A two-helix minibinder against a bacterial manganese transport regulator

A tyrosine near the start of the target chain was the landmark of this site, offering a binder both an aromatic ring and a hydroxyl group. The target was a bacterial manganese transport regulator, possibly just one domain of it, and the binder had 72 residues. Everything said here about structure and binding is a computer model's prediction, plausible but never measured.

The target sequence was: MECERVGMHKNYLEENYLENIYMLSLEKEKVKHKDIMEKMKRAKSVVTKAIHILVEKRYLTYGEDKIVRLTDEGLHIAEKVYQKHVYLKELLLKVGIDTDTAEKEACDIEHVLSDDSFEKIKNYIKK

The starting binder was: QNEEEEEEYDEYYRRLRNALNAVRKLMRYFRRKIRSEGGDDDDREMFEALKNIFRRVIRRIRRLIRERRRRQ

Modelled complex:
């Protein structure tokens, strides 16, 4: 079981970066290293390391133009996590939690929610 | 260095504890709705299903927190 525990920690870190880069890409045409630093409030060295790991895994590209881009694979992951965020926030709002708290708590829950559990939750959130 | 890795690992477990607290709030809300008078049966069934799903999430989070280890 040590492999699953290690996988969850690394998966959490990767999802967190990919989701935030995705959110930046909705606001900006060109996502730069400093945009990620500012959004995530992390040191330059930490963000540089994370970008390089994600490029190595083929989730991002980061070339000579210094623009961070999601690959198709990275985008797929980011969109799934973002969908979990949206649905979890909606559920928290329905149970009476204020908007700011619902946003923060959805961010905390989304990375530990399996895809199977998420699909079942979606069936119970009526539009 | 190792300090940066330790900070990321510490943040991960802090986020797990926050997630646990948040899901516990959901569980309390679901239990109250299941037991309240005057609710419609479809709502009661929905809250029962959600409760069961998030109970599994709680167990997973607790397992991850209990397995906290620093890497050597």
């Amino acid at each position: 079981m040590e492999c699953e525990r290690v996988g969850m920690h690394k998966n959490y870190l990767e999802e967190n970066y990919l989701e935030n880069i995705y959110m930046l890409s909705l606001e900006k045409e060109k996502v730069k290293h400093k945009d990620i630093m500012e959004k995530m409030k992390r040191a330059k060295s930490v963000v540089t390391k994370a970008i390089h790991i994600l490029v190595e895994k083929r989730y991002l590209t980061y070339g000579e133009d210094k623009i961070v881009r999601l690959t198709d694979e990275g985008l797929h992951i980011a969109e799934k996590v973002y969908q979990k965020h949206v649905y979890l926030k909606e559920l928290l709002l329905k149970v009476g939690i204020d908007t700011d708290t619902a946003e923060k708590e959805a961010c905390d829950i989304e990375h530990v929610l399996s895809d199977d559990s998420f699909e079942k939750i979606k069936n119970y959130i009526k539009k | 260095q190792n300090e940066e890795e330790e900070e990321e690992y510490d943040e991960y477990y802090r986020r797990l504890r926050n997630a646990l607290n948040a899901v516990r709030k959901l569980m309390r809300y679901f239990r109250r709705k299941i037991r309240s008078e005057g609710g419609d049966d479809d709502d009661r069934e929905m809250f029962e299903a959600l409760k069961n799903i998030f109970r599994r999430v709680i167990r997973r989070i607790r397992r991850l927190i209990r397995e906290r280890r620093r890497r050597q």

In the starting model, the binder's first helix ran from the target's Y12, past the acidic D108 and E105, to the greasy L92 and V95. Its second helix lay against the target's V112, I121 and Y124. Each variant made one swap in the parent, meaning the best design so far, and was compared with it.

The first variant, R15S in the binder's first helix, came out behind in the prediction. The arginine had packed on and hydrogen-bonded to the target's Y12, bonded to the backbone of C107, and formed a salt bridge with D108. Serine still touched Y12 and hydrogen-bonded to D108, but losing the charge pair and the longer reach probably cost more than that returned.

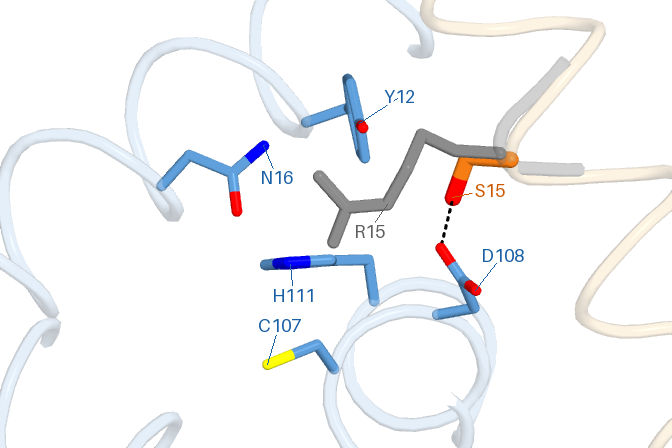
R15S is shown with the old side chain in gray, the new one in orange, and target residues, including Y12, C107 and D108, in blue. Only one of the repeated predictions is pictured each time, with dashes for its possible hydrogen bonds; the description keeps to bonds found in a majority of the models.

L64K, late in the second helix, was disfavored by the calculation. Leucine and lysine both packed on the target's M8, though a charged side chain may be a poorer partner for methionine. Contacts also shifted elsewhere, with the binder's A19 leaving the target's I109.

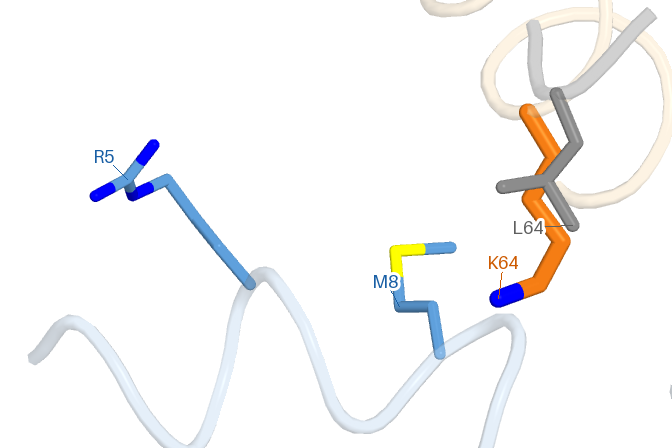
L64K is shown with the target's R5 and M8.

With E8Y, early in the first helix, the design fell behind in the prediction. The glutamate had only grazed the target's H9, L13 and V46, whereas tyrosine packed on Y12 and L13 and hydrogen-bonded to the backbone of H9. These added contacts did not explain the setback.

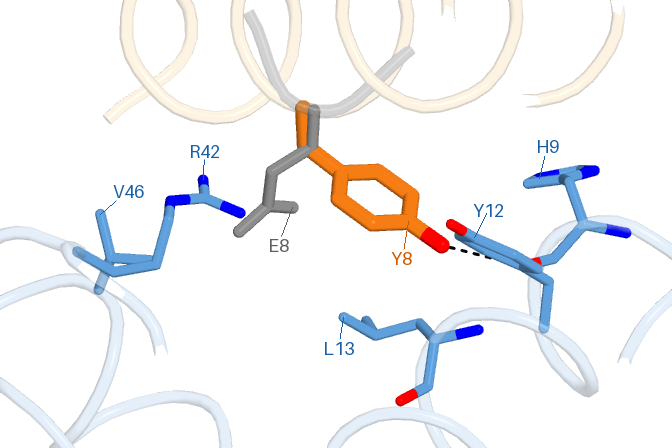
E8Y is shown with the target's H9, Y12, L13, R42 and V46.

The calculation strongly disfavored Y13T, also in the first helix. The tyrosine had hardly touched the target's R5, yet with threonine the model could not place the binder reliably. Perhaps the ring supported the binder's own fold, or the branched threonine suited the helix poorly.

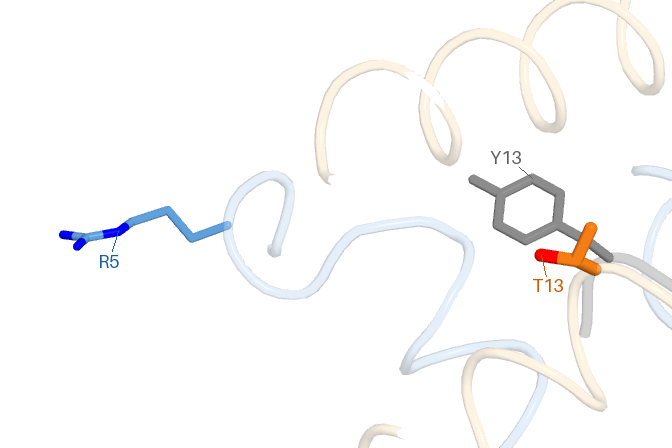
Y13T is shown with the target's R5.

R69K, near the end of the second helix, came out behind in the prediction. Neither side chain made lasting contact with the target, and the charge was unchanged, so the interface offered no explanation.

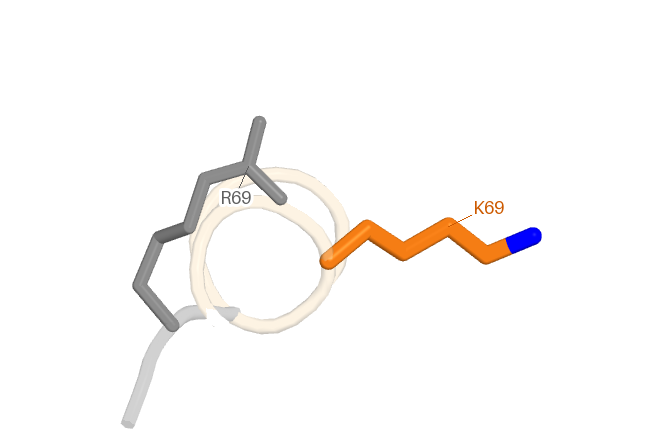
R69K is shown with the old binder laid onto the new pose and no target residue near enough to draw.

At the same position, R69Y finished about level in the prediction, and the parent was kept. Tyrosine also stayed clear of the target. Elsewhere, the binder's F30 picked up the target's L91, to no evident benefit.

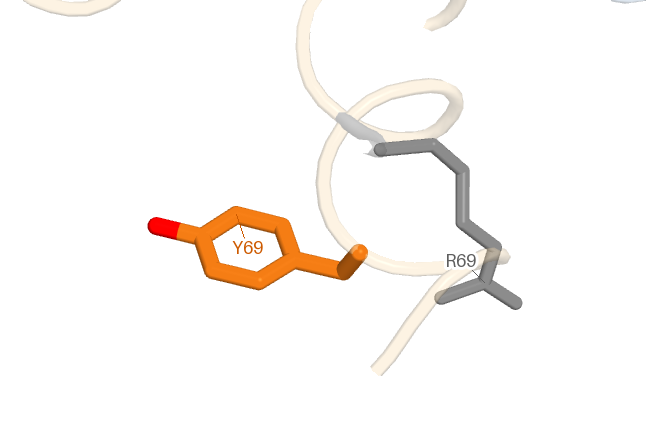
R69Y is shown with the old binder overlaid on the new pose, without any target residue in range.

V23M, midway along the first helix, fell far behind in the prediction. Valine had packed on the target's I109, and with methionine no trustworthy arrangement of the complex emerged. The likely reading was that this spot had room for a compact hydrophobic side chain but not a longer one.

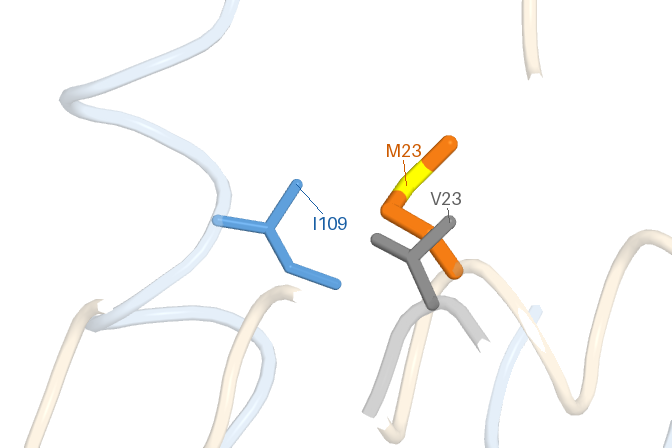
V23M is shown with the target's I109.

The next variant, E8W, was disfavored by the calculation. Tryptophan packed on the target's L13, which glutamate had only brushed. However, the binder's E4 left the target's S45 and V46 for a salt bridge with K49, and the binder's R15 lost its hydrogen bond to the target's Y12. The large ring may have unsettled its neighbors.

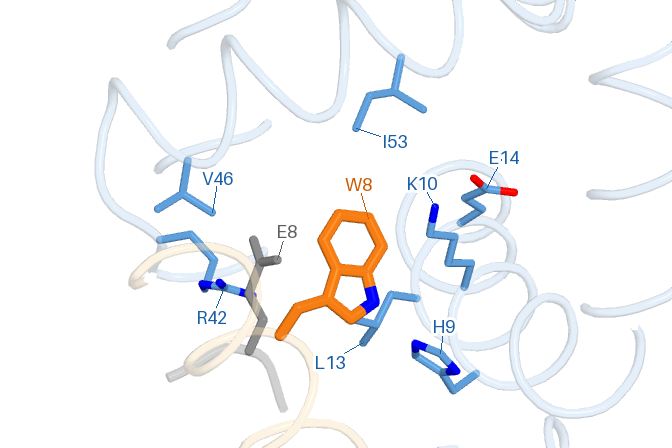
E8W is shown with nearby target residues, including H9, L13, R42 and V46.

R15K left the design behind its parent in the prediction. Lysine preserved the salt bridge with the target's D108, the bond to the C107 backbone and the packing on Y12, but not the hydrogen bond to Y12. In this parent, arginine's broad, branched tip seemed to serve these partners better than either lysine or serine.

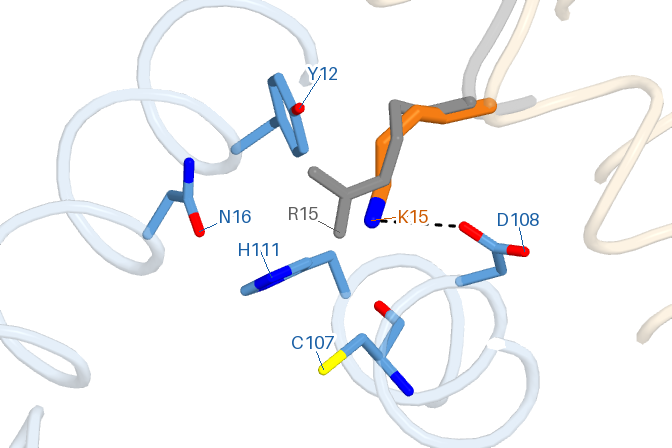
R15K is shown with target residues including Y12, C107 and D108.

The calculation disfavored V57S in the second helix. Valine had lightly touched the target's V112 and L113, while serine only grazed L113. The binder also lost packing on the target's I109 and Y124. A small polar group was presumably a poor cover for this greasy patch.

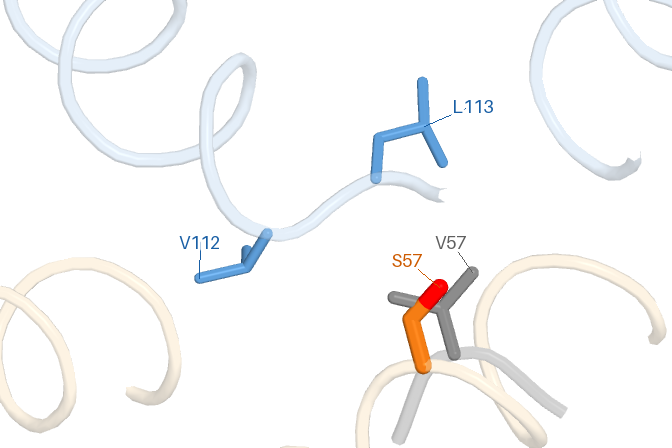
V57S is shown with the target's V112 and L113.

A19E, in the first helix, came out behind in the prediction. Alanine had fitted against the target's D108 and I109, but glutamate touched only D108, putting like charges together. The binder shifted, and its E4 and Y9 lost their contacts. Both the extra bulk and the charge may have been unwelcome.

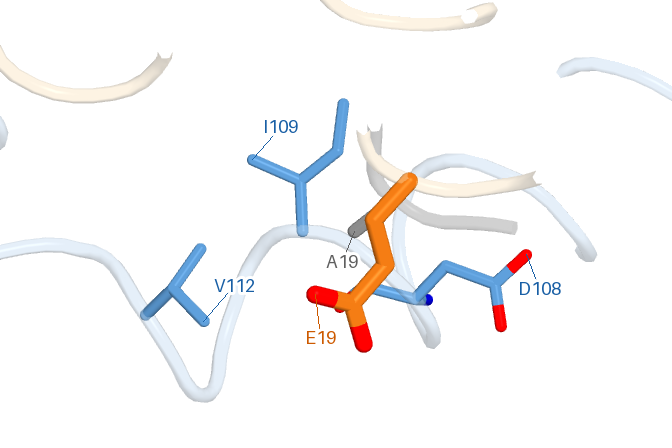
A19E is shown with the target's D108, I109 and V112.

Y12E, in the binder's first helix, came out ahead in the prediction. The binder's tyrosine had packed on the target's H9 and Y12, and glutamate kept both contacts while adding a hydrogen bond to H9. The binder also shifted, bringing its F30 onto the target's L91, V95 and Y124, while its A49 and L50 left Y124. The gain could have come from the new bond, the new seating or both. This variant became the parent.

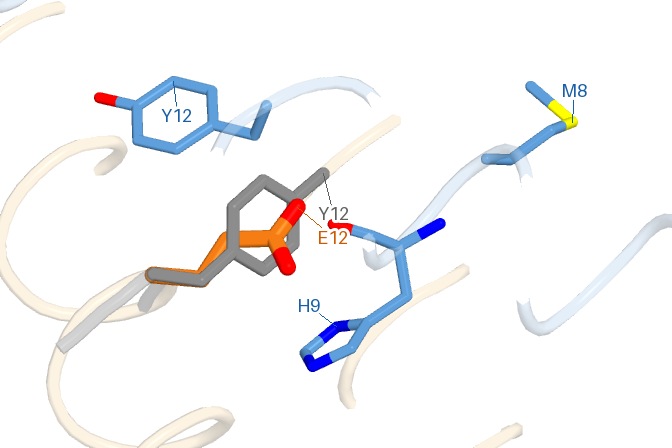
Y12E is shown with the target's M8, H9 and Y12.

Tried on this parent, E8Y was neither favored nor disfavored by the calculation, and was not kept. The glutamate now had a salt bridge with the target's K10, which tyrosine gave up for a faint touch on M8. The binder's Y9 and E12 also stopped packing on the target's H9. These losses did not explain the even result.

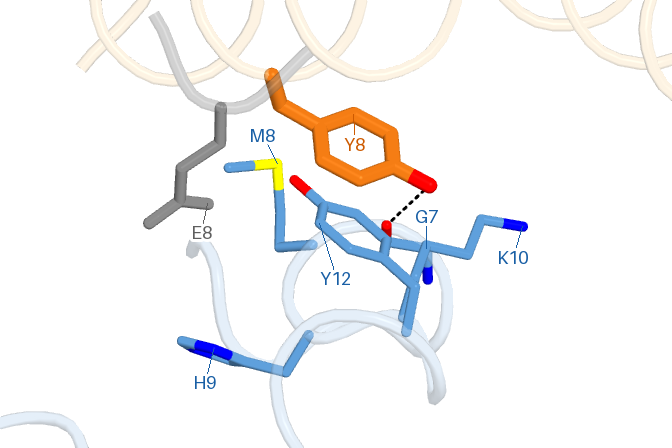
E8Y is shown with target residues including M8, H9 and K10.

Y29F, toward the end of the first helix, came out roughly even in the prediction, so the tyrosine stayed. Both rings packed on the target's V95, suggesting that the hydroxyl added little. The binder's R15 lost its bond to the target's C107 backbone without apparent cost.

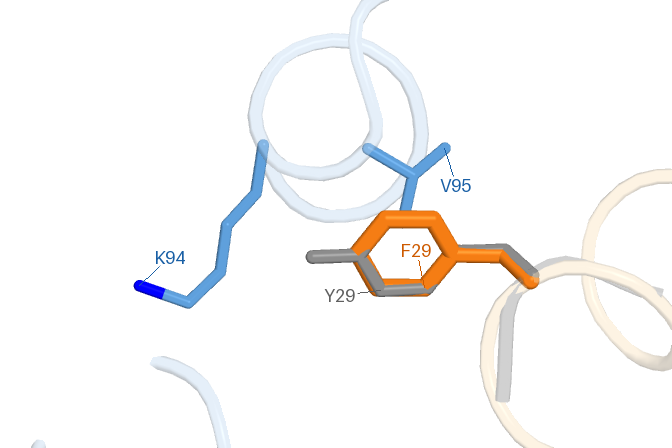
Y29F is shown with the target's K94 and V95.

R15S, now made alongside E12, was favored by the calculation. In this parent the arginine still engaged the target's Y12 and the C107 backbone, but no longer formed a salt bridge with D108. Serine kept the packing on Y12 and added a hydrogen bond to D108. The same swap had lost ground earlier, and the parents differed only by Y12E, so the reseating had probably left arginine with less to contribute. The serine was carried forward.

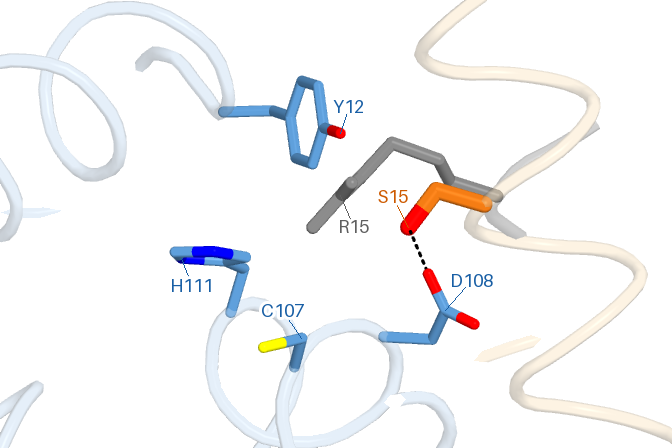
R15S is shown with the target's Y12, C107, D108 and H111.

Repeated on the parent carrying E12 and S15, Y29F drew level in the prediction and was not adopted. Phenylalanine packed on the target's V95 just as tyrosine had, again implying that either ring would serve.

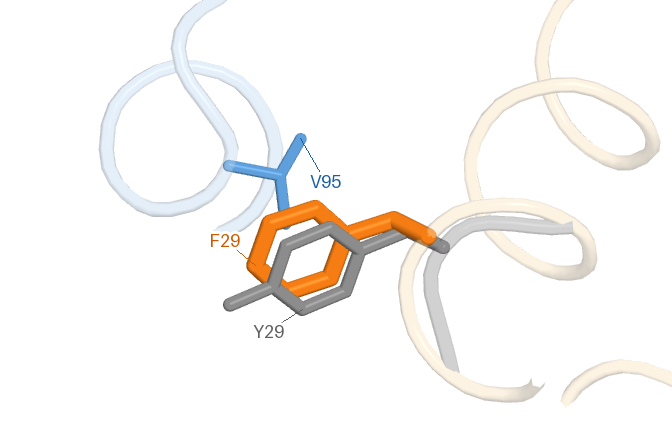
Y29F is shown with the target's V95.

R71A, at the tail of the second helix, made little difference to the calculation, and the parent stood. The arginine had sat near the target's like-charged R5 in the starting design, but by now it had no stable contact, and alanine made none either.

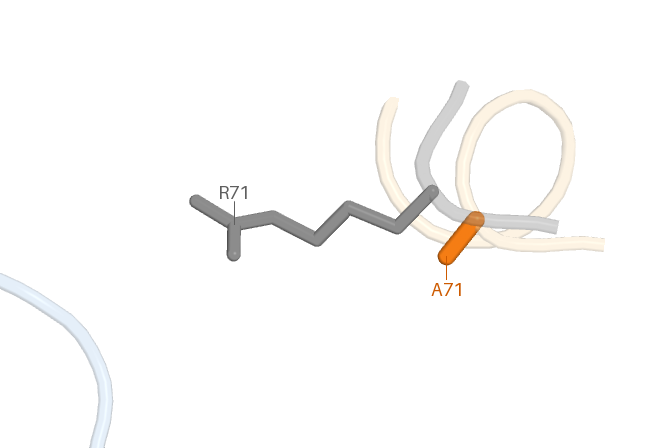
R71A is shown with no target residue close enough to draw.

A19P was heavily disfavored by the calculation. Proline still touched the target's D108 but traded I109 for V112, and the binder's E11 lost its salt bridge with the target's R42. Proline cannot donate a helix's backbone hydrogen bond, so it probably distorted the first helix. Like glutamate before it, it failed to keep alanine's fit against I109.

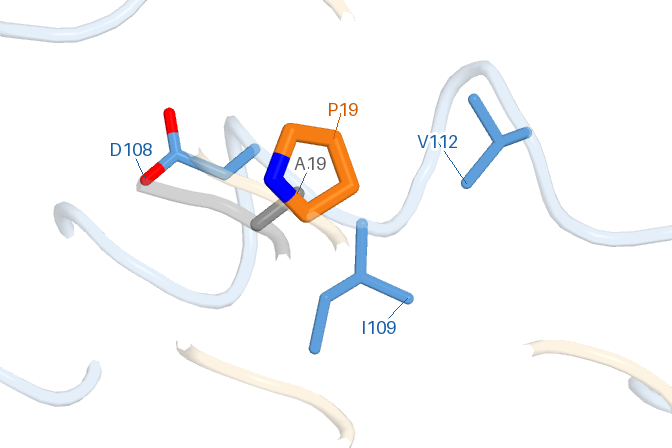
A19P is shown with the target's D108, I109 and V112.

The best design overall carried just Y12E and R15S. It came out far ahead of the start in the prediction, with a confidently modelled interface.

Its sequence was: QNEEEEEEYDEEYRSLRNALNAVRKLMRYFRRKIRSEGGDDDDREMFEALKNIFRRVIRRIRRLIRERRRRQ

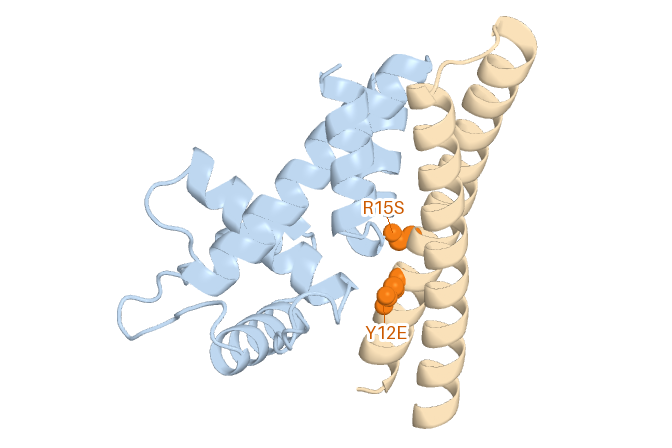
The whole final complex is shown with the target in pale blue, the binder in pale orange, and the side chains that differ from the start as orange spheres.

What the predictions favored against this target was a close hydrophobic fit bordered by polar contacts. The binder's A19, A22 and V23 covered the target's I109, and the swaps at 19 and 23 pointed to a need for compact, nonpolar side chains. The binder's L26, Y29 and F30 covered the patch formed by the target's L91, L92 and V95, with either tyrosine or phenylalanine serving at 29. In the second helix, M46, I53 and V57 lay against the target's I121, L113 and V112, respectively. Salt bridges joined the binder's E11, K25 and D42 to the target's R42, E105 and K127, although these positions were never varied.

Around the target's Y12, the calculation preferred glutamate at binder position 12 and, only once that was present, serine at 15 to hydrogen-bond with the target's D108. The final E12 packed on the target's Y12 without retaining its bond to H9, which hinted that seating mattered more than that bond.

The predictions argued against glutamate or proline at binder position 19, methionine at 23, threonine at 13, and polar replacements for V57 and L64. Aromatic rings at 8 brought no gain even when they added contacts, and neither did the swaps at 69 and 71, away from the interface.